# Fitting an antibody to the charged and aromatic face of a DUF4258 protein

This site poses a mixed chemical problem: an acidic loop runs straight into aromatic side chains, beside hydrophobic strands and an arginine-bearing helix. A binder has to accommodate both kinds of charge while covering the nonpolar surface between them. The target is a DUF4258 domain-containing protein from Negativicutes, and the binder is an antibody Fv.

Target sequence: MYWTEHVGKRLIKRSISPDEVIQVLLHGQIIEHYEDDYPFPSCLSFSMIGTRPLHVVCSIGNGQLFIITAYEPDPTEWDTTFTKRRKEGGLS

Starting design: VH: EVQLVESGGGLVQPKGSLKLSCAASGFTFSDFNMNWVRQAPGKGLEWVARILKKAQDYVTYYADSVKDRFTISRDDSQSMLYLQMNNLKTEDTAMYYCVRLRGQYWGQGTSVTVSS VL: DIQMTQSPASLSASVGETVTITCRASGNIYKHLAWFQQKQGKSPQLLVYNADKLADGVPSRFSGSGSGTQYSLKINSLQPEDFGSYYCQHLDISSSTFGGGTKLEIK

Here is the predicted structure of the unmutated complex.
Amino acid sequence: MYWTEHVGKRLIKRSISPDEVIQVLLHGQIIEHYEDDYPFPSCLSFSMIGTRPLHVVCSIGNGQLFIITAYEPDPTEWDTTFTKRRKEGGLS
Amino acid sequence: EVQLVESGGGLVQPKGSLKLSCAASGFTFSDFNMNWVRQAPGKGLEWVARILKKAQDYVTYYADSVKDRFTISRDDSQSMLYLQMNNLKTEDTAMYYCVRLRGQYWGQGTSVTVSS
Amino acid sequence: DIQMTQSPASLSASVGETVTITCRASGNIYKHLAWFQQKQGKSPQLLVYNADKLADGVPSRFSGSGSGTQYSLKINSLQPEDFGSYYCQHLDISSSTFGGGTKLEIK
Repeated sequence: MYWTEHVGKRLIKRSISPDEVIQVLLHGQIIEHYEDDYPFPSCLSFSMIGTRPLHVVCSIGNGQLFIITAYEPDPTEWDTTFTKRRKEGGLS
Repeated sequence: EVQLVESGGGLVQPKGSLKLSCAASGFTFSDFNMNWVRQAPGKGLEWVARILKKAQDYVTYYADSVKDRFTISRDDSQSMLYLQMNNLKTEDTAMYYCVRLRGQYWGQGTSVTVSS
Repeated sequence: DIQMTQSPASLSASVGETVTITCRASGNIYKHLAWFQQKQGKSPQLLVYNADKLADGVPSRFSGSGSGTQYSLKINSLQPEDFGSYYCQHLDISSSTFGGGTKLEIK
């Protein structure tokens, strides 16, 4: 498992620990696939860590698991399960 | 058709600053990672920077040669890619290309000359 | 970071000859390598992606091969329009690295 120094600083600013990222990858579910991402496919994983929802974006390239980013999902963009995006322009 | 049009190049003195722009059209800009690549006169190609799409949190990457001096950014609402170049050096003299590596689309380039 | 060593730096050949340009990576790049042609005053044009896949519209006399750390671009039956510069490119998530280039001149 690998990430850059810049991503690490971003995770610290968001108060997201390496252990929390590992828990999402081990026990979470993949909620989106980005098969056409270049140069490598990537995916979005979700888990609750206690009461905290976390999203982790990762990719496998050059024989390594690469952590692209992690964040708490924005409730204005994600539904109450944190697994589906809210529809733009829908008034349902 | 995909089009990438760079602008903002010119002549600048060492330690000066310049901001390059790239207008994108013909594709959904927010779905793609974007890059800058440069080529010094008579030299080979050098990758400069990459900014990831919104779904990947706009994460940025830089070549060591430009780290801490250059900042890549994007405005998805206007389909624009930018490169802010600070503390310029004569070694930064090059043609700068806006590049969408998925599909390998390159702009025509914009020329930057750093000279006293 | 992966370093790419491209050879030869320059090459002279006659129309009808077969030429080969090579790139060596400092570590395994798992075929994540592209080849480009650049003519004077123009932006680069993709020839090959994923080491051995020919881009759309590229003549079949071009071919790529390799794995691990060793990769090659082969041009069969060289045509006058094939002279120019050639570059390999390694693609990674956090970086991209070009080879030093090969200038192909027609005798």

Every structure and binding outcome here is computed, and none has been measured. Binder residues are marked VH or VL and numbered sequentially along each chain, while unmarked residues belong to the target. Each step mutates the running best and is compared with it.

## The target's loops and neighbouring strands

Q: With VL Asp92→Leu, does the binder become less sticky toward the target?

A: Yes, it is predicted to be less sticky, so the starting design stays. Both side chains only graze Pro39 and Phe40 from CDR-L3. VL Ile93 trades Phe40 for Ile68, which VH Val59 also picks up. The leucine seems to find little surface to bury.

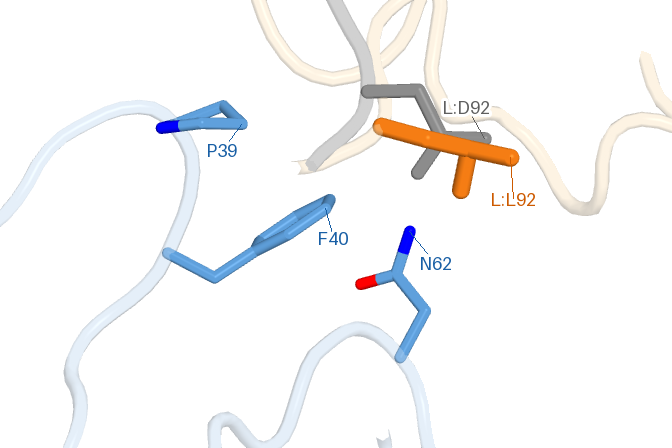
VL Asp92→Leu near Pro39, Phe40 and Asn62, with the old side chain gray, the new one orange and target residues blue. Throughout, dashed lines are the polar contacts of just the one model drawn; the text follows the consensus of the predictions, so the two can differ.

Q: What impact do VH Tyr58→Pro and VH Arg102→Ile have on binding strength?

A: Predicted strength falls sharply, and no reliable pose emerges. VH Tyr58 only brushes Arg10, but proline could distort CDR-H2. In CDR-H3, VH Arg102 rests on Asp36 and Tyr38 and hydrogen-bonds to the Asp36 backbone, which an isoleucine side chain cannot do. Either mutation could be responsible.

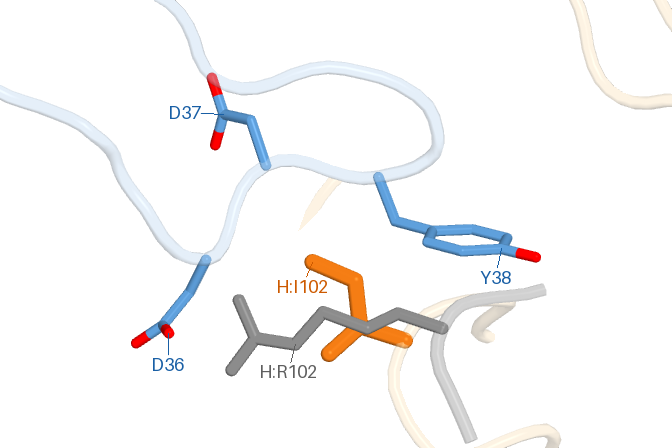
VH Arg102→Ile beside Asp36, Asp37 and Tyr38.

Q: Does VH Gln56→His leave the target bound more firmly than the running best does?

A: Yes, more firmly in the model, and it is carried forward. This CDR-H2 histidine keeps glutamine's hydrogen bonds to Asp37 and Ser42 and its packing on Ile68, while adding Tyr34 and Val57. A compact polar ring apparently serves both the polar and nonpolar neighbours.

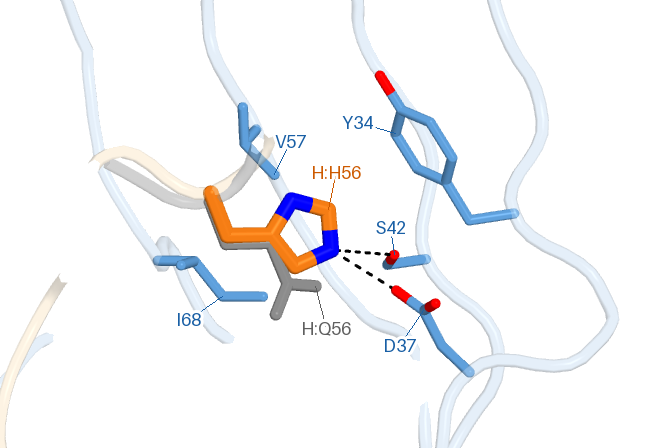
VH Gln56→His among Tyr34, Asp37, Ser42, Val57 and Ile68.

Q: What happens to binding when the binder carries VH Asn33→Phe?

A: Binding is predicted to improve, and the mutation joins the running best. The CDR-H1 asparagine hardly reaches Tyr38, whereas phenylalanine lies against both Asp37 and Tyr38. Its ring probably fills unused space along the loop.

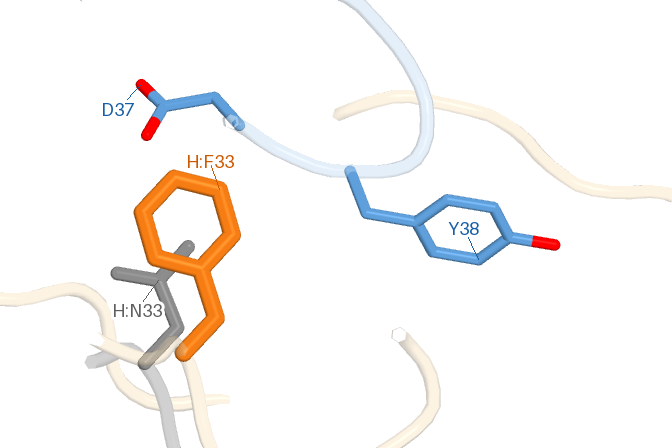
VH Asn33→Phe beside Asp37 and Tyr38.

Q: Does VH Arg102→Lys make the binder less sticky?

A: No, it is modelled as about equally sticky, so arginine stays. Lysine preserves the hydrogen bond to the Asp36 backbone and the packing on Asp36 and Tyr38, and adds a salt bridge with Asp36. Either long, positive side chain seems to suit this acidic spot.

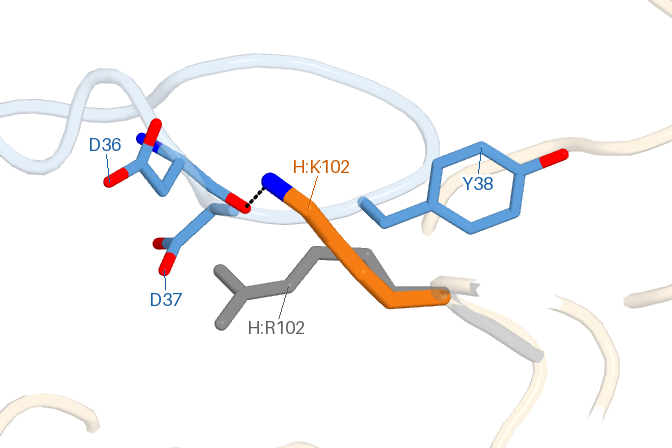
VH Arg102→Lys beside Asp36, Asp37 and Tyr38.

## The light-chain edge

Q: How do VL Tyr30→Ala and VL Leu91→Phe affect binding strength?

A: Computed strength decreases, and neither is kept. Alanine gives up most of the CDR-L1 tyrosine's contact with Asn62. The CDR-L3 phenylalanine sits on Tyr38 and Pro39 as leucine does, and VL Ile93 gains Ile68. This step alone cannot separate the two mutations.

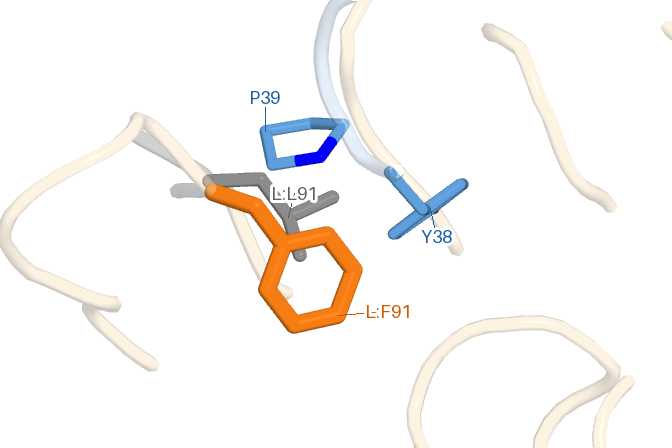
VL Leu91→Phe against Tyr38 and Pro39.

Q: Is the target held more firmly with VL Leu91→Phe alone?

A: No, less firmly by prediction, so leucine remains. The partners are still Tyr38 and Pro39, leaving the loss unexplained by contacts, though the rigid ring may fit less comfortably. This mutation is costly by itself, so the effect of VL Tyr30→Ala remains unknown.

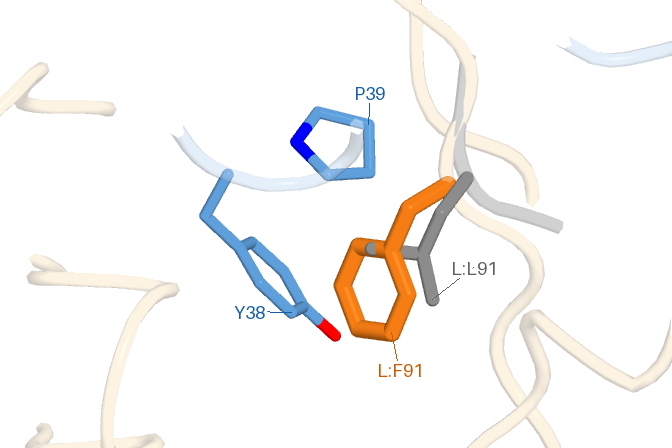
VL Leu91→Phe beside Tyr38 and Pro39.

## The heavy-chain loops

Q: What becomes of binding with VH Arg50→Lys and VH Leu52→Ile?

A: It is expected to deteriorate, and the pair is dropped. At the base of CDR-H2, lysine skims Pro39 as arginine does, while isoleucine loses leucine's faint touch on Ile68. VH Arg102 gains a salt bridge with Asp36. These small shifts hardly explain the result, so the original residues may help shape the loop.

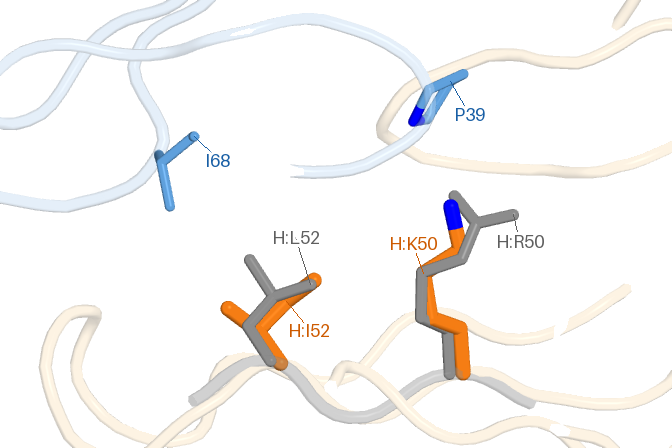
VH Arg50→Lys and VH Leu52→Ile near Pro39 and Ile68.

Q: With VH Leu52→Trp and VH Val59→Ile, is the binder less sticky?

A: Yes, far less sticky in the prediction, with no trustworthy pose. In the running best, VH Leu52 grazes Ile68 and VH Val59 rests against it. Enlarging both may crowd CDR-H2 against that strand, but neither mutation is tested alone.

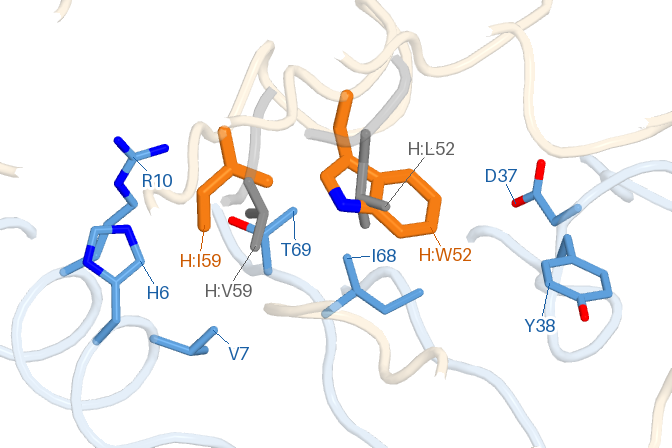
VH Leu52→Trp and VH Val59→Ile with nearby target residues including Arg10, Tyr38 and Ile68.

Q: What is the impact of VH Phe33→Asn with VH Ala55→Tyr?

A: Modelled binding strength decreases, and the running best stands. Asparagine replaces the ring's packing on Asp37 and Tyr38 with a hydrogen bond to the Tyr38 backbone. The CDR-H2 tyrosine lies on Arg85 instead of alanine's partner, Tyr34, and VH Gln104 hydrogen-bonds to Tyr38. Lost packing is a plausible cause, though the mutations are confounded.

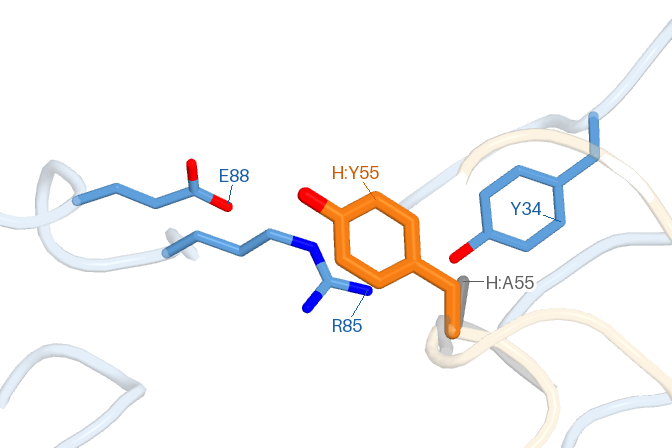
VH Ala55→Tyr near Tyr34, Arg85 and Glu88.

Q: Does VH Leu101→Phe hold the target more firmly?

A: No, about as firmly in the model, so leucine stays. Both side chains pack on Tyr38 from CDR-H3. Leucine apparently covers it well enough that a ring adds little.

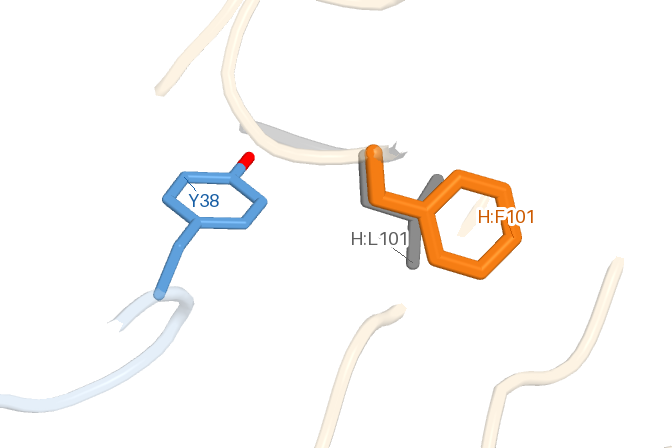
VH Leu101→Phe against Tyr38.

## The arginine helix, strands and central loop

Q: What happens to binding with VH Asp57→Glu and VL Ile93→Leu?

A: Predicted binding improves, and both are carried forward. The longer CDR-H2 acid keeps the salt bridges with Arg10 and Arg14 and the hydrogen bond and packing with Thr69. It gains Tyr71 but loses a backbone hydrogen bond to Arg10. The CDR-L3 leucine keeps Phe40 and Phe66 and swaps Ser59 for Ile68. Elsewhere, VH Arg102 forms a salt bridge with Asp36, while VH Tyr61 and VL Ser94 leave Phe66. Extra reach and better hydrophobic fit may both help, but the credit cannot be divided.

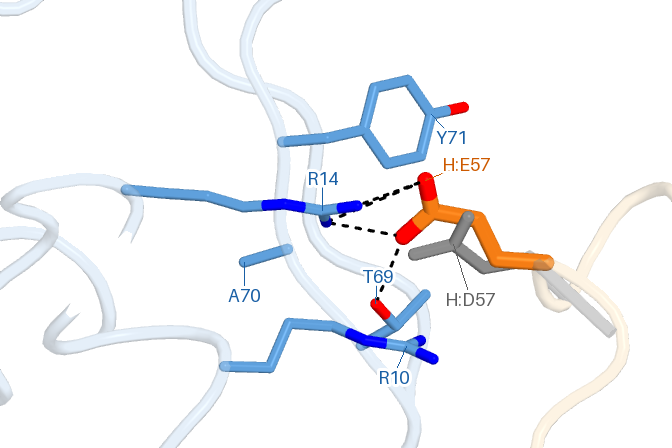
VH Asp57→Glu among Arg10, Arg14, Thr69, Ala70 and Tyr71.

Q: Does VH Leu101→Ile make the binder less sticky?

A: No, computed stickiness is about equal, and leucine is retained. Isoleucine also lies on Tyr38, suggesting that this position tolerates different shapes of sizeable hydrophobic side chain.

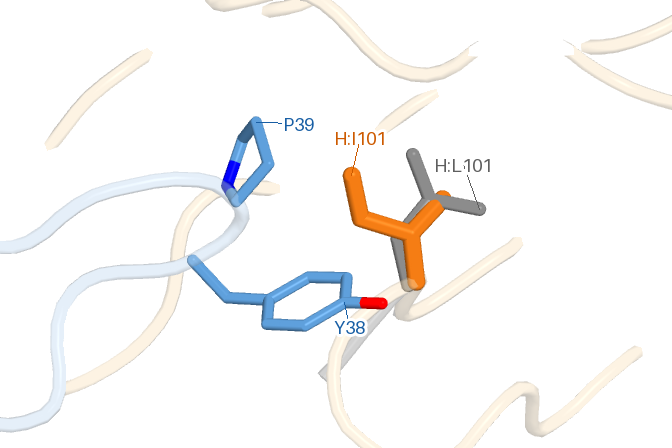
VH Leu101→Ile near Tyr38 and Pro39.

Q: How does VH Phe33→Asn alone affect binding strength?

A: Predicted strength decreases, so phenylalanine stays. Packing on Asp37 and Tyr38 shrinks to a glancing touch on Tyr38, and VH Val59 loses Ile68. VH Lys53 gains Tyr34 and VH Gln104 hydrogen-bonds to Tyr38, apparently without compensating. This reversal supports the ring's value in a second background.

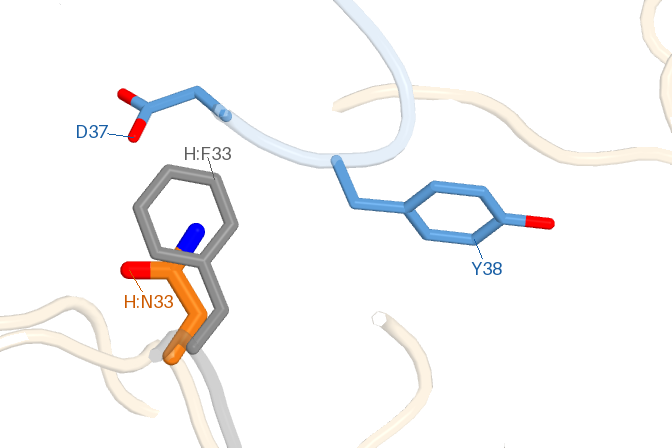
VH Phe33→Asn beside Asp37 and Tyr38.

Q: Does VH Leu101→Ala leave the target more firmly bound?

A: No, far less firmly in the model, and it is discarded. Alanine scarcely reaches Tyr38, and neighbouring VH Arg102 loses its hydrogen bond, salt bridge and packing with Asp36. Since leucine, isoleucine and phenylalanine perform alike, bulk here probably both covers Tyr38 and steadies CDR-H3.

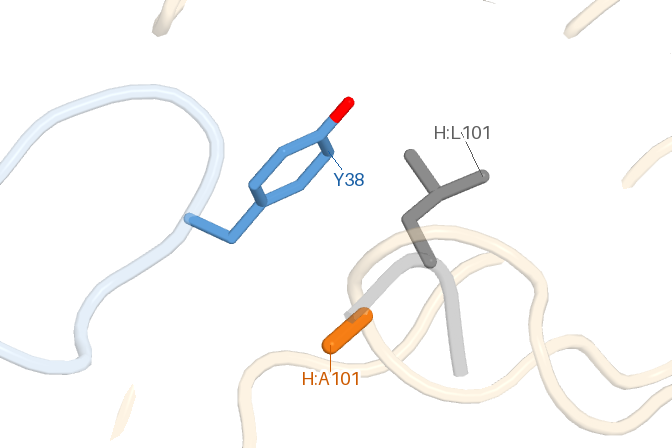
VH Leu101→Ala beside Tyr38.

Q: What happens to binding with VH Ala55→Leu?

A: It is expected to stay roughly level, so alanine remains. Leucine keeps Tyr34 and adds Val57, but VH His56 loses both, along with its hydrogen bond to Asp37. VH Glu57 and VH Val59 pick up His6, and VL Leu93 gains Ser59. The gains and losses appear to cancel.

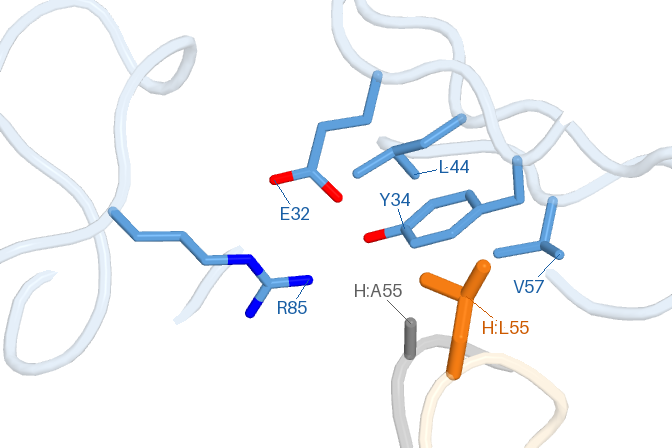
VH Ala55→Leu near Tyr34, Leu44 and Val57.

Q: With VH His56→Trp, does the binder become less sticky?

A: Yes, it is predicted to be much less sticky, and histidine stays. Tryptophan keeps all of histidine's partners and adds packing on Ser42 and Leu44, while VL Asp92 gains Phe66. However, VH Ala55 loses Tyr34 and VH Arg102 loses its salt bridge with Asp36. The contacts do not readily explain so large a drop, but the bigger ring may strain the fit.

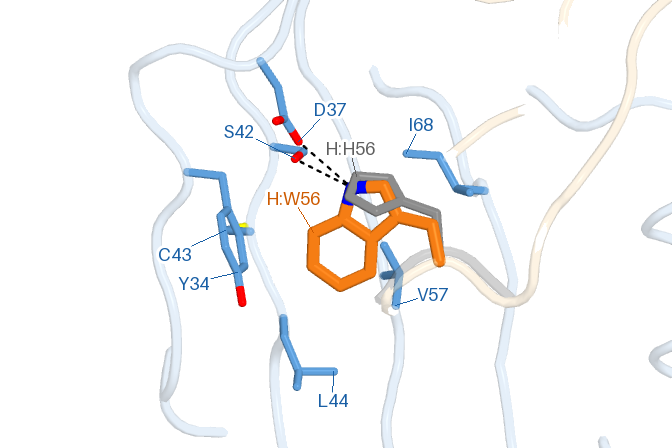
VH His56→Trp among Tyr34, Asp37, Ser42, Leu44, Val57 and Ile68.

## The whole interface

The best design overall carries VH Asn33→Phe, VH Gln56→His, VH Asp57→Glu and VL Ile93→Leu. It is predicted to bind far better than the start, with a confidently modelled interface.

Final design: VH: EVQLVESGGGLVQPKGSLKLSCAASGFTFSDFFMNWVRQAPGKGLEWVARILKKAHEYVTYYADSVKDRFTISRDDSQSMLYLQMNNLKTEDTAMYYCVRLRGQYWGQGTSVTVSS VL: DIQMTQSPASLSASVGETVTITCRASGNIYKHLAWFQQKQGKSPQLLVYNADKLADGVPSRFSGSGSGTQYSLKINSLQPEDFGSYYCQHLDLSSSTFGGGTKLEIK

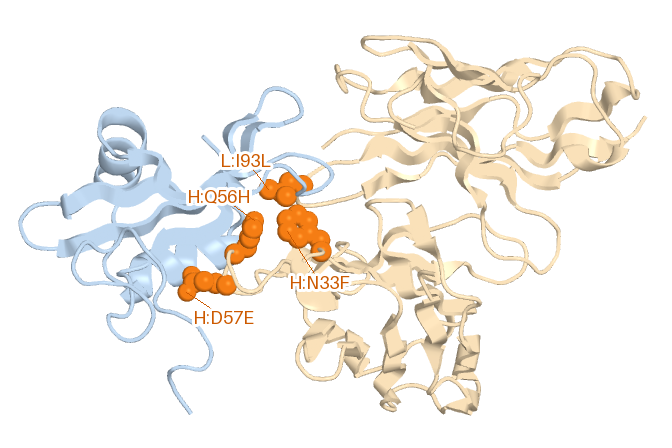
The final complex, with the target pale blue, the binder pale orange and side chains that differ from the start as orange spheres.

The predictions favor surrounding Tyr38 with hydrophobic side chains: a ring at VH 33, a sizeable residue at VH 101 and leucine at VL 91. The adjoining acids are met by positive charges, VH Lys53 at Asp37 and arginine or lysine at VH 102 for Asp36. At VH 56 they favor a compact polar ring that hydrogen-bonds to Asp37 and Ser42 while packing on the strands.

An acid at VH 57 pairs with Arg10 and Arg14, and an aliphatic residue at VL 93 covers Phe40, Phe66 and Ile68. Glutamate and leucine are favored there, though only as a pair. Around Asn62, the final model has VL Tyr30 packing and VL His32, VL His90, VL Asp92 and the VL Leu91 backbone making hydrogen bonds.

The predictions argue most strongly against alanine at VH 101 and tryptophan at VH 56, and also against asparagine at VH 33, phenylalanine at VL 91 and leucine at VL 92. Changes at VH 50, 52, 58 and 59 call for caution, although they fare poorly only in paired tests. On this surface, added bulk seems useful only where there is room for it.